Q: The target is Selenoprotein W from Nitzschia inconspicua: MTKLKVQVQYCGYGKYYRGLKKWLEEQPDLADQIEIEGVEDRGVTGNFEIRIGPDRKLIHSKRTRGQGRAESTQERAVIAELIQDYIDENQ

The starting nanobody, numbered sequentially along its chain, is: EVQLVESGGGLVQAGGSLRLSCVASGILLISHNMAWYRQPPGNERDWVATIIGKKAIYADSVKGRFTVSRDNAKNTLYLQMNSLEPEDTATYYCWDEDIDIWGQGTLVTVSS

Modelled complex:
């Protein structure tokens, strides 16, 4: 099975991207099912946007939804749940 | 042609409830990310809620009061609004995030 692509698009938030990536890779039910990629914007965009799968489903958005930079346990738990739901619906 | 049509808006007293509908034609909503936004008079459009698959996520200002659901058989997205406050007064828009299509909006007025 091909791992699910998880793309994190960010502007100047590399610390937060790396923190989220590490946290997701530590989740035993997810780590072997996902491949996490960071895409840093070239300029000041305010983005911290997470898209998953080939259809690029937007599961977290700082720009359009006012969500944070995925540093809280609560935000991370929601992101993980949405990723798992996507995997379950597309298996 | 693809259309989203919102309905169910109106005048309601503070503390009241209202249910909005968003009916899609020309496409099926199944598996699409669908959202509600609102634009208060004289202000910019604000995110209210998004449904992704079977889960909904909400802006902090509406958590616990608003519920998003969808009925795939009726090709309809719903927004149940409870415990309404005057600050909820806005034009409410349905958005299909996957294809970037908006409805024309339905006005909700909450009087004190």
């Amino acid at each position: 099975m091909t791992k699910l692509k998880v793309q994190v698009q960010y502007c100047g938030y590399g610390k937060y991207y790396r923190g989220l990536k590490k946290w997701l890779e530590e989740q035993p039910d997810l780590a072997d099912q996902i491949e996490i990629e960071g895409v840093e914007d070239r300029g000041v965009t305010g983005n911290f946007e997470i898209r998953i799968g080939p259809d690029r489903k937007l599961i977290h958005s700082k720009r359009t939804r006012g969500q944070g930079r995925a540093e809280s346990t609560q935000e991370r738990a929601v992101i993980a749940e949405l990723i798992q739901d996507y995997i379950d619906e597309n298996q | 042609e693809v259309q989203l049509v919102e309905s169910g808006g109106g005048l309601v007293q503070a503390g009241g409830s209202l249910r909005l509908s968003c009916v899609a034609s020309g496409i099926l909503l199944i598996s699409h990310n669908m959202a509600w936004y609102r634009q208060p008079p004289g202000n910019e459009r604000d995110w209210v809620a998004t449904i992704i698959g079977k889960k909904a996520i909400y802006a902090d200002s509406v958590k616990g009061r608003f519920t998003v659901s969808r009925d795939n058989a009726k090709n309809t997205l719903y927004l149940q609004m409870n415990s309404l406050e005057p600050e909820d007064t806005a034009t409410y828009y349905c958005w299909d995030e996957d294809i970037d299509i908006w409805g024309q909006g339905t006005l909700v007025t909450v009087s004190s």

A: The structures and every effect on binding described here come from computation, not from experiment.

Q: What does Ile57Tyr/Glu97Asp/Asp98Pro do to the nanobody?

A: It brings a large predicted loss. Originally, Ile57 in CDR2 rests against the target's Arg65, while in CDR3, Glu97 and Asp98 form salt bridges with the target's Arg65 and Lys57. Aspartate has less reach than glutamate and proline has no charge, so both bridges may suffer. The variant cannot be placed reliably, and no single swap can be blamed.

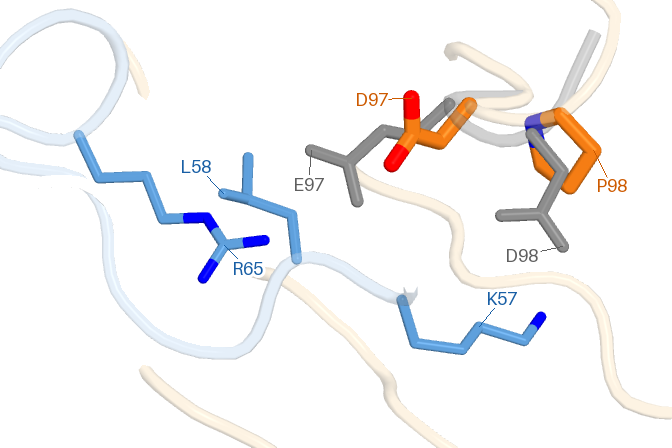
Glu97Asp and Asp98Pro are overlaid on the earlier pose near target Lys57, Leu58 and Arg65, with old side chains gray, new ones orange and target residues blue. Only one of the repeated predictions is pictured each time, with dashes for its possible hydrogen bonds; only those that persist from model to model count as bonds in the text.

Q: How does Ala56Gly, in CDR2, compare with the start?

A: Predicted binding is stronger, and this design becomes the running best. Neither residue keeps a steady contact with the target, so contacts don't explain the gain. Glycine may let the loop bend more comfortably.

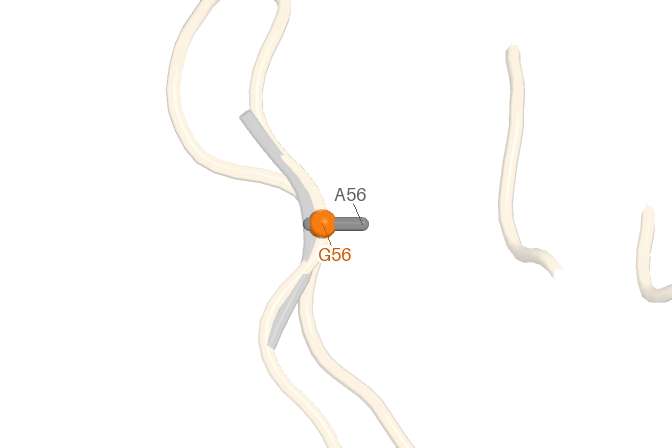
Ala56Gly is shown with no target residue close enough to draw.

Q: What about Ser31Tyr/Ile52Leu/Asp98Tyr on top of that?

A: Predicted affinity is far lower. In the running best, Ser31 in CDR1 makes a backbone hydrogen bond with target Lys57, and Ile52 in CDR2 lies against the target's hydrophobic Ile59 and Leu82. The swaps add two bulky rings, reshape that hydrophobic contact and remove the charge at 98. No dependable pose emerges to show which matters most.

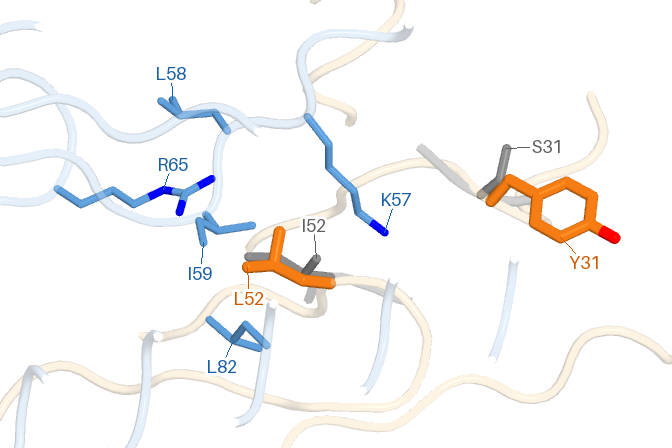
Ile52Leu and Ser31Tyr appear with target Lys57, Leu58, Ile59, Arg65 and Leu82.

Q: And Ile57Thr alone?

A: That is expected to hurt badly. The binder's Ile57 leans on Arg65 in a target loop, and with threonine the model finds no convincing arrangement. Threonine is branched like isoleucine but smaller and polar, which suggests that this spot favors a nonpolar side chain.

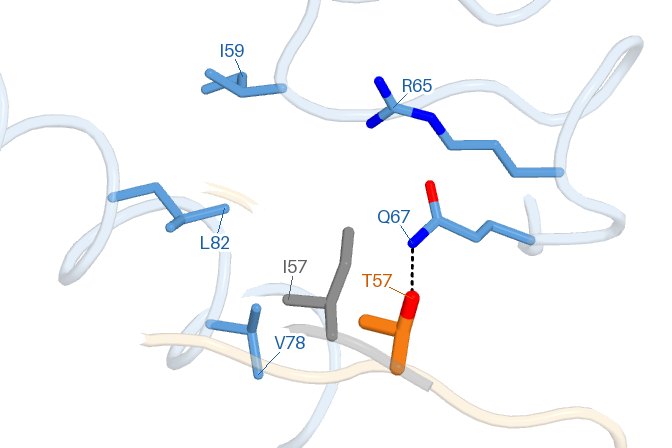
Ile57Thr is shown among target Ile59, Arg65, Gln67, Val78 and Leu82.

Q: How does Ile52Pro/Ile57Val/Asp98Arg fare?

A: The result is a large predicted loss, with the binding mode left uncertain. Proline constrains the backbone where Ile52 meets target Ile59 and Leu82, valine shortens the side chain touching target Arg65, and arginine puts a positive charge where Asp98 pairs with target Lys57. Their effects cannot be separated here.

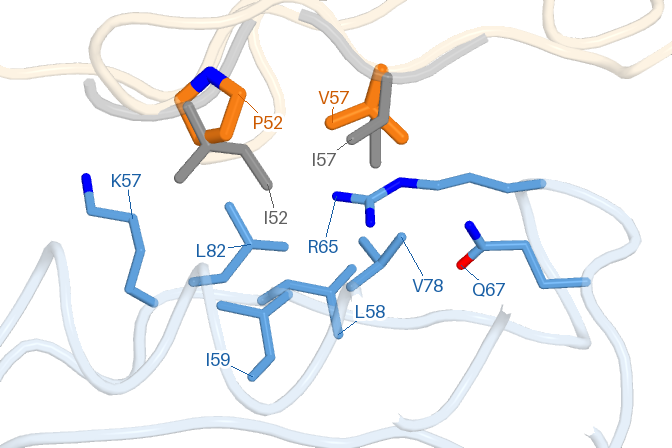
Ile52Pro and Ile57Val are laid onto the earlier pose near target Ile59, Arg65 and Leu82.

Q: What happens with Ser31Lys/Glu97Ile?

A: Predicted binding is much weaker, and the model cannot settle on a complex. Isoleucine cannot reproduce Glu97's salt bridge with target Arg65, and lysine at 31 brings a positive charge near target Lys57. Either could contribute.

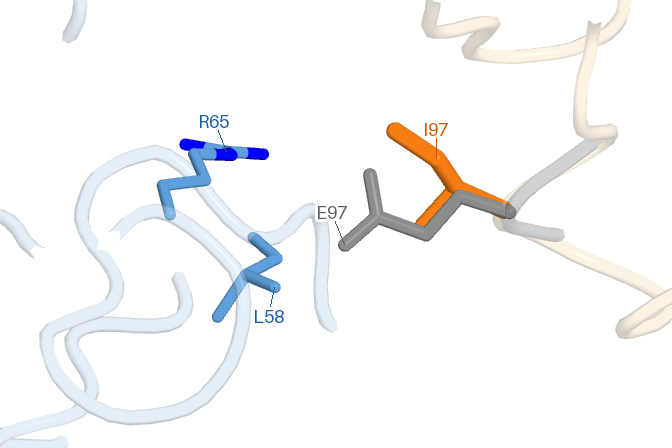
Glu97Ile is overlaid on the earlier pose beside target Leu58 and Arg65.

Q: What does Glu97Gly do by itself?

A: It causes a steep drop in predicted affinity. Glu97 both touches target Leu58 and pairs with Arg65, whereas glycine has no side chain for either job and loosens the backbone. No reliable pose remains. With only one swap involved, this points to the glutamate as an anchor.

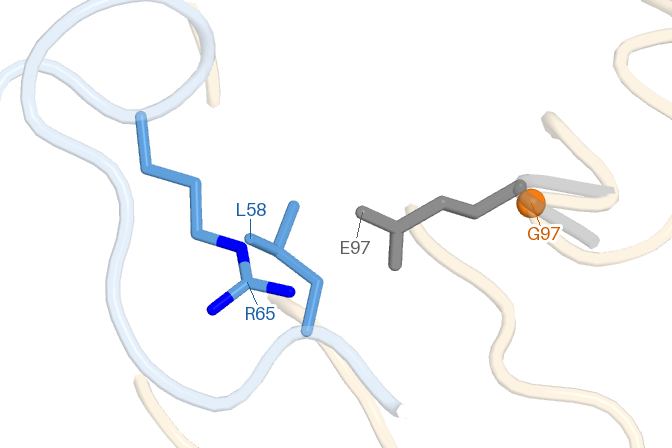
Glu97Gly is placed on the earlier pose with target Leu58 and Arg65.

Q: What comes of Lys55Arg, in CDR2?

A: It gives a predicted gain and joins Gly56 in the running best. Lys55 lies against Glu81 and Leu82 on the target's helix and forms a salt bridge with Glu81. Arginine keeps all of this and adds a bridge to Asp85. Its broad guanidinium group seems well suited to spanning two acids one helical turn apart.

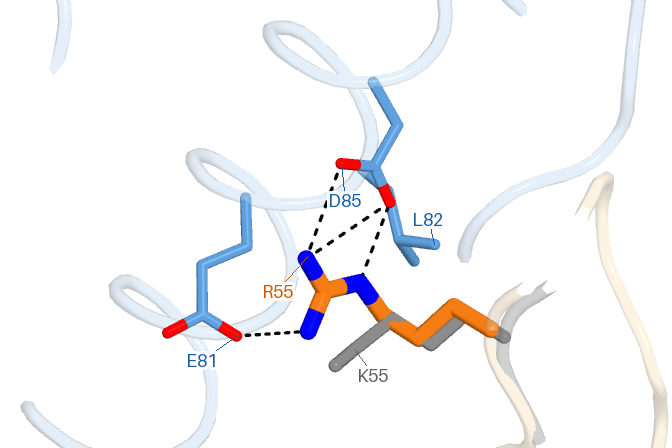
Lys55Arg is shown with target Glu81, Leu82 and Asp85.

Q: How about Asn33Leu/Ile57Lys?

A: Together they are expected to hurt greatly. Asn33 in CDR1 touches target Lys57 and hydrogen-bonds to the backbone of Leu58, in a target strand. Leucine's side chain cannot make that bond, and lysine at binder position 57 would sit near the like-charged target Arg65. Both explanations are tentative, since the variant has no trustworthy pose.

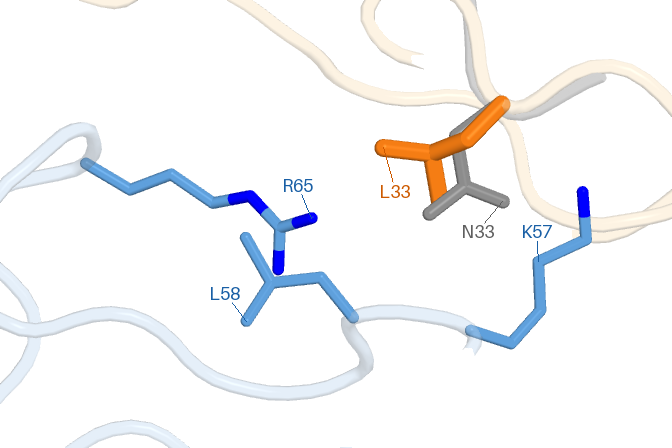
Asn33Leu is laid onto the earlier pose near target Lys57, Leu58 and Arg65.

Q: What is the effect of Ile30Arg/Gly53Thr?

A: Predicted affinity is higher, so both swaps carry forward. Position 30 in CDR1 has no steady target contact before or after. In CDR2, Gly53 only grazes target Glu89, while threonine sits against both Asp85 and Glu89, covering more of the helix. Ile52 also picks up target Lys57, although Asp98 loses its bridge to that lysine. The threonine is a plausible source of the gain, but the swaps are not tested separately.

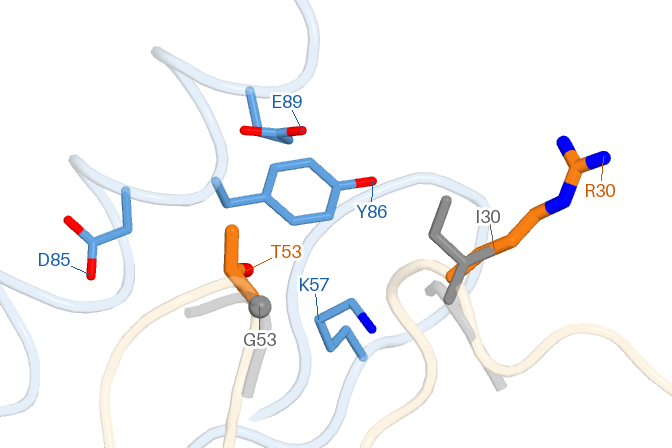
Gly53Thr and Ile30Arg appear with target Lys57, Asp85, Tyr86 and Glu89.

Q: And Asn33Arg/Arg55Gln?

A: Predicted binding weakens sharply, and the nanobody's placement becomes unclear. Asn33 hydrogen-bonds to target Lys57 and the Leu58 backbone, where a long, positive arginine may fit poorly. Neutral glutamine at 55 cannot form the salt bridges to target Glu81 and Asp85.

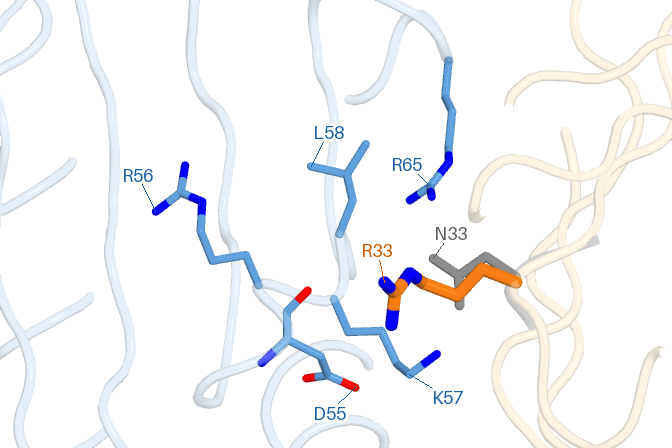
Asn33Arg is overlaid on the earlier pose near target Lys57, Leu58 and Arg65.

Q: How does Ile52Leu/Ile57Lys turn out?

A: It produces a large predicted loss, without a credible pose. Ile52 now touches target Lys57, Ile59 and Leu82, and leucine, though equally hydrophobic, branches at a different carbon. Lysine again puts a positive charge near target Arg65. Neither swap is tested alone, so the blame stays unassigned.

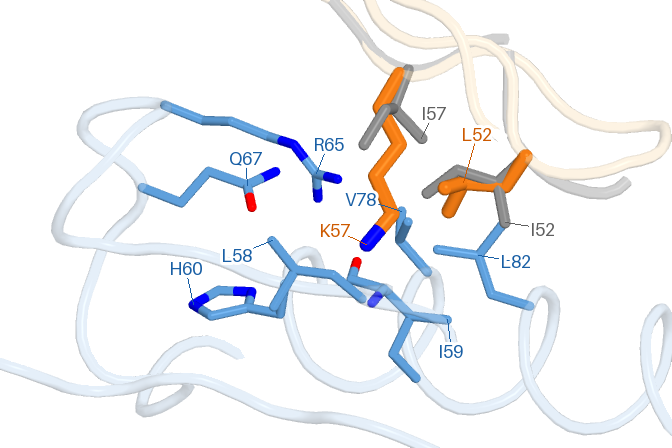
Ile52Leu and Ile57Lys are placed on the earlier pose among target Ile59, Arg65 and Leu82.

Q: What about Ile99Thr, in CDR3?

A: Predicted binding is essentially unchanged, and the running best keeps Ile99. Neither side chain steadily touches the target, which probably explains why a more polar residue is tolerated.

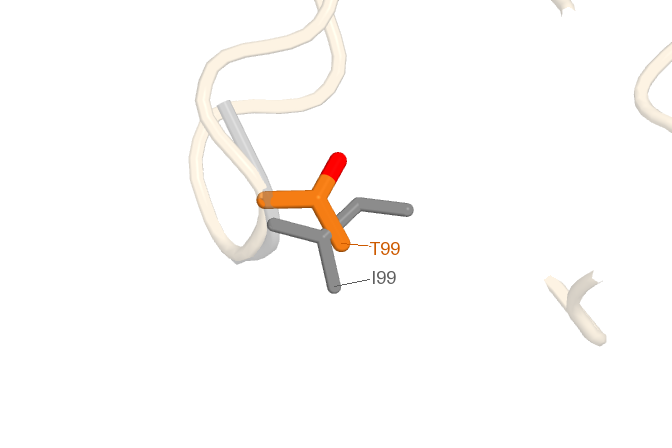
Ile99Thr is shown with no target residue near enough to include.

Q: What does Arg55Lys do at this point?

A: Predicted affinity is much lower. Lysine keeps the bridge to target Glu81, still touches Leu82 and adds a contact with Val78, but the bridge to Asp85 disappears. The binder's Thr53 also loses touch with Asp85 and Glu89. Arginine may therefore help hold the neighboring part of CDR2 against the helix, which could explain why going back to lysine costs so much now.

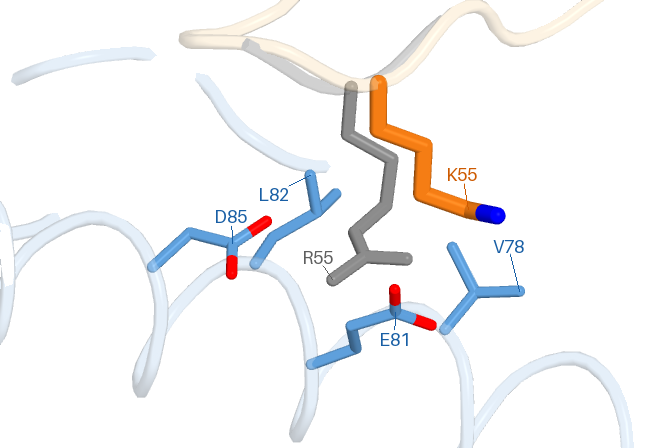
Arg55Lys is shown against target Val78, Glu81, Leu82 and Asp85.

Q: And Leu28Pro, in CDR1?

A: It makes no appreciable difference to predicted affinity and is not kept. Position 28 has no steady target contact with either residue. Asp98 regains its salt bridge with target Lys57 without a net benefit, hinting that this bridge counts for little.

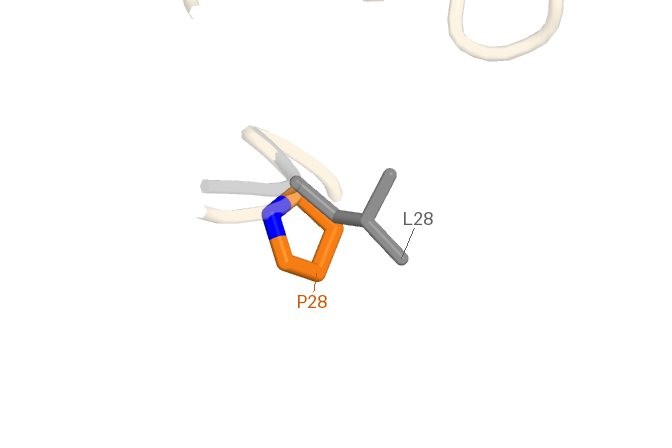
Leu28Pro appears with no target residue within drawing range.

Q: How does Ile52Tyr compare with the running best?

A: Predicted binding is weaker. Tyrosine still touches target Ile59 and Leu82, gives up the contact with Lys57, and hydrogen-bonds to Arg65 and the Leu58 backbone. Meanwhile, the binder's Asn33 loses its own bond to that backbone, Thr53 leaves target Asp85, and binder Ile57 leaves Arg65. The larger ring seems to make its new bonds at its neighbors' expense.

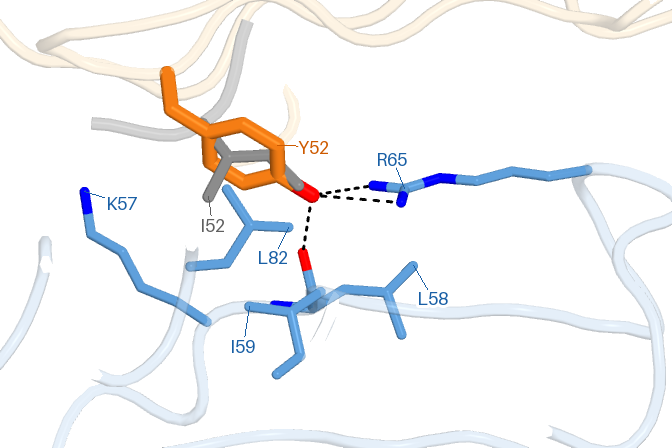
Ile52Tyr is shown with target Lys57, Leu58, Ile59, Arg65 and Leu82.

Q: What happens with Thr50Val/Ile57Val/Asp98Thr?

A: The combination is expected to help, and it becomes the running best. Thr50 in CDR2 only brushes target Arg65, whereas the similarly sized, nonpolar valine rests against it. The binder's Val57 contacts target Leu82 in place of Arg65. Position 98 goes from a faint contact with target Lys57 to no steady one, and Glu97 loses its contact with Leu58 while keeping its salt bridge.

Better nonpolar packing may account for the gain, though no swap is isolated. Ile57Val also features in an earlier large predicted loss, so that result may reflect its companions.

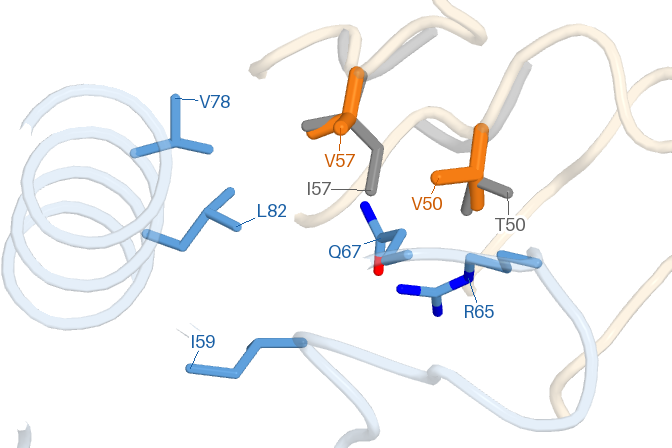
Ile57Val and Thr50Val appear among target Ile59, Arg65, Gln67, Val78 and Leu82.

Q: What about Arg55Lys/Glu97Met?

A: There is a large predicted loss, and no well-defined complex. Methionine is about as long as glutamate but has no charge to pair with target Arg65. Lysine at 55, judging by earlier designs, reaches target Glu81 but not Asp85. Both salt-bridging sites are probably compromised.

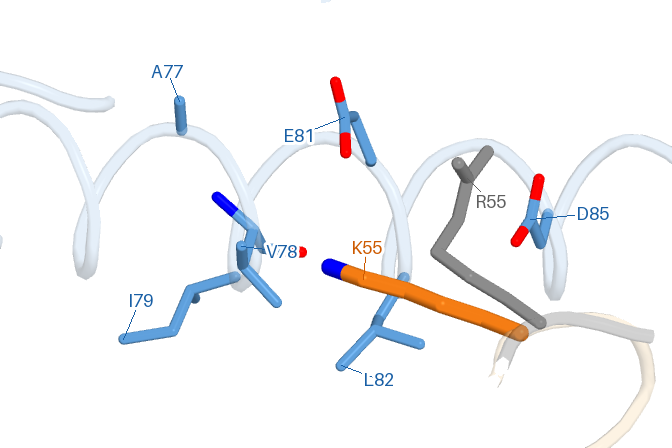
Arg55Lys is overlaid on the earlier pose near target Glu81, Leu82 and Asp85.

Q: And Ser31Ala/Val50Thr/Ile52Met?

A: Predicted affinity falls a long way, and the pose is uncertain. Threonine returns a hydroxyl to where Val50 meets target Arg65, and flexible methionine replaces the compact Ile52 against target Lys57, Ile59 and Leu82. Alanine could in principle keep Ser31's backbone hydrogen bond. Which swap does the damage is unresolved.

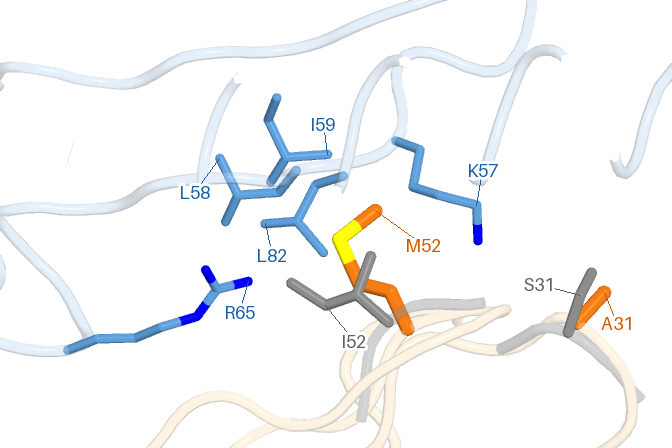
Ile52Met and Ser31Ala are laid onto the earlier pose with target Lys57, Leu58, Ile59, Arg65 and Leu82.

Q: Which design is best overall?

A: It is the one carrying Ile30Arg/Thr50Val/Gly53Thr/Lys55Arg/Ala56Gly/Ile57Val/Asp98Thr. Its predicted binding is far stronger than the starting nanobody's, and its interface is modelled with confidence.

Its sequence is: EVQLVESGGGLVQAGGSLRLSCVASGILLRSHNMAWYRQPPGNERDWVAVIITKRGVYADSVKGRFTVSRDNAKNTLYLQMNSLEPEDTATYYCWDETIDIWGQGTLVTVSS

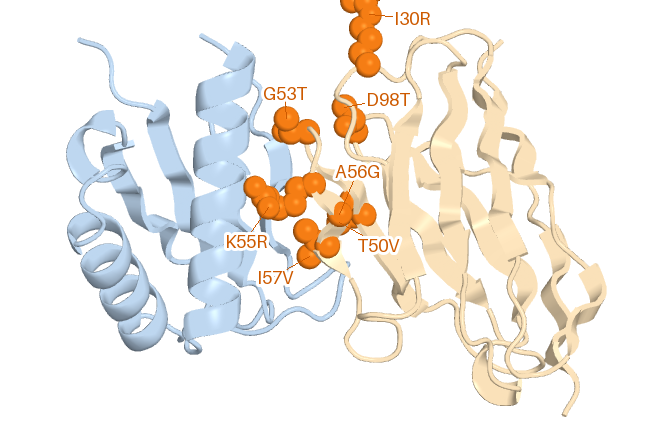
The whole final complex shows the target in pale blue, the binder in pale orange and the side chains that differ from the start as orange spheres.

Q: What does this target want from a binder?

A: The predictions favor complementary charges around a compact hydrophobic center. On the binder, that means glutamate at 97 for target Arg65 and arginine at 55 for target Glu81 and Asp85. The center uses branched, nonpolar side chains: Ile52 against target Ile59 and Leu82, Val50 against Arg65, and Val57 against Leu82. Thr53 extends the contact along the helix, and glycine is favored at 56.

The best design also keeps the hydrogen bonds from Ser31 and Asn33 to the target's strand. In the framework, Tyr37 bonds to the backbone of target Thr64, and Trp47 lies against Arg65 and Gln67. These framework residues are never varied, and 31 and 33 change only alongside other swaps, so their individual importance is uncertain.

The predictions argue against removing the glutamate at 97, or putting lysine at 55, threonine at 57 or tyrosine at 52. Positions 28 and 99 tolerate the swaps tried, and an acid at 98 appears dispensable. New hydrogen bonds are not expected to pay when they displace existing contacts.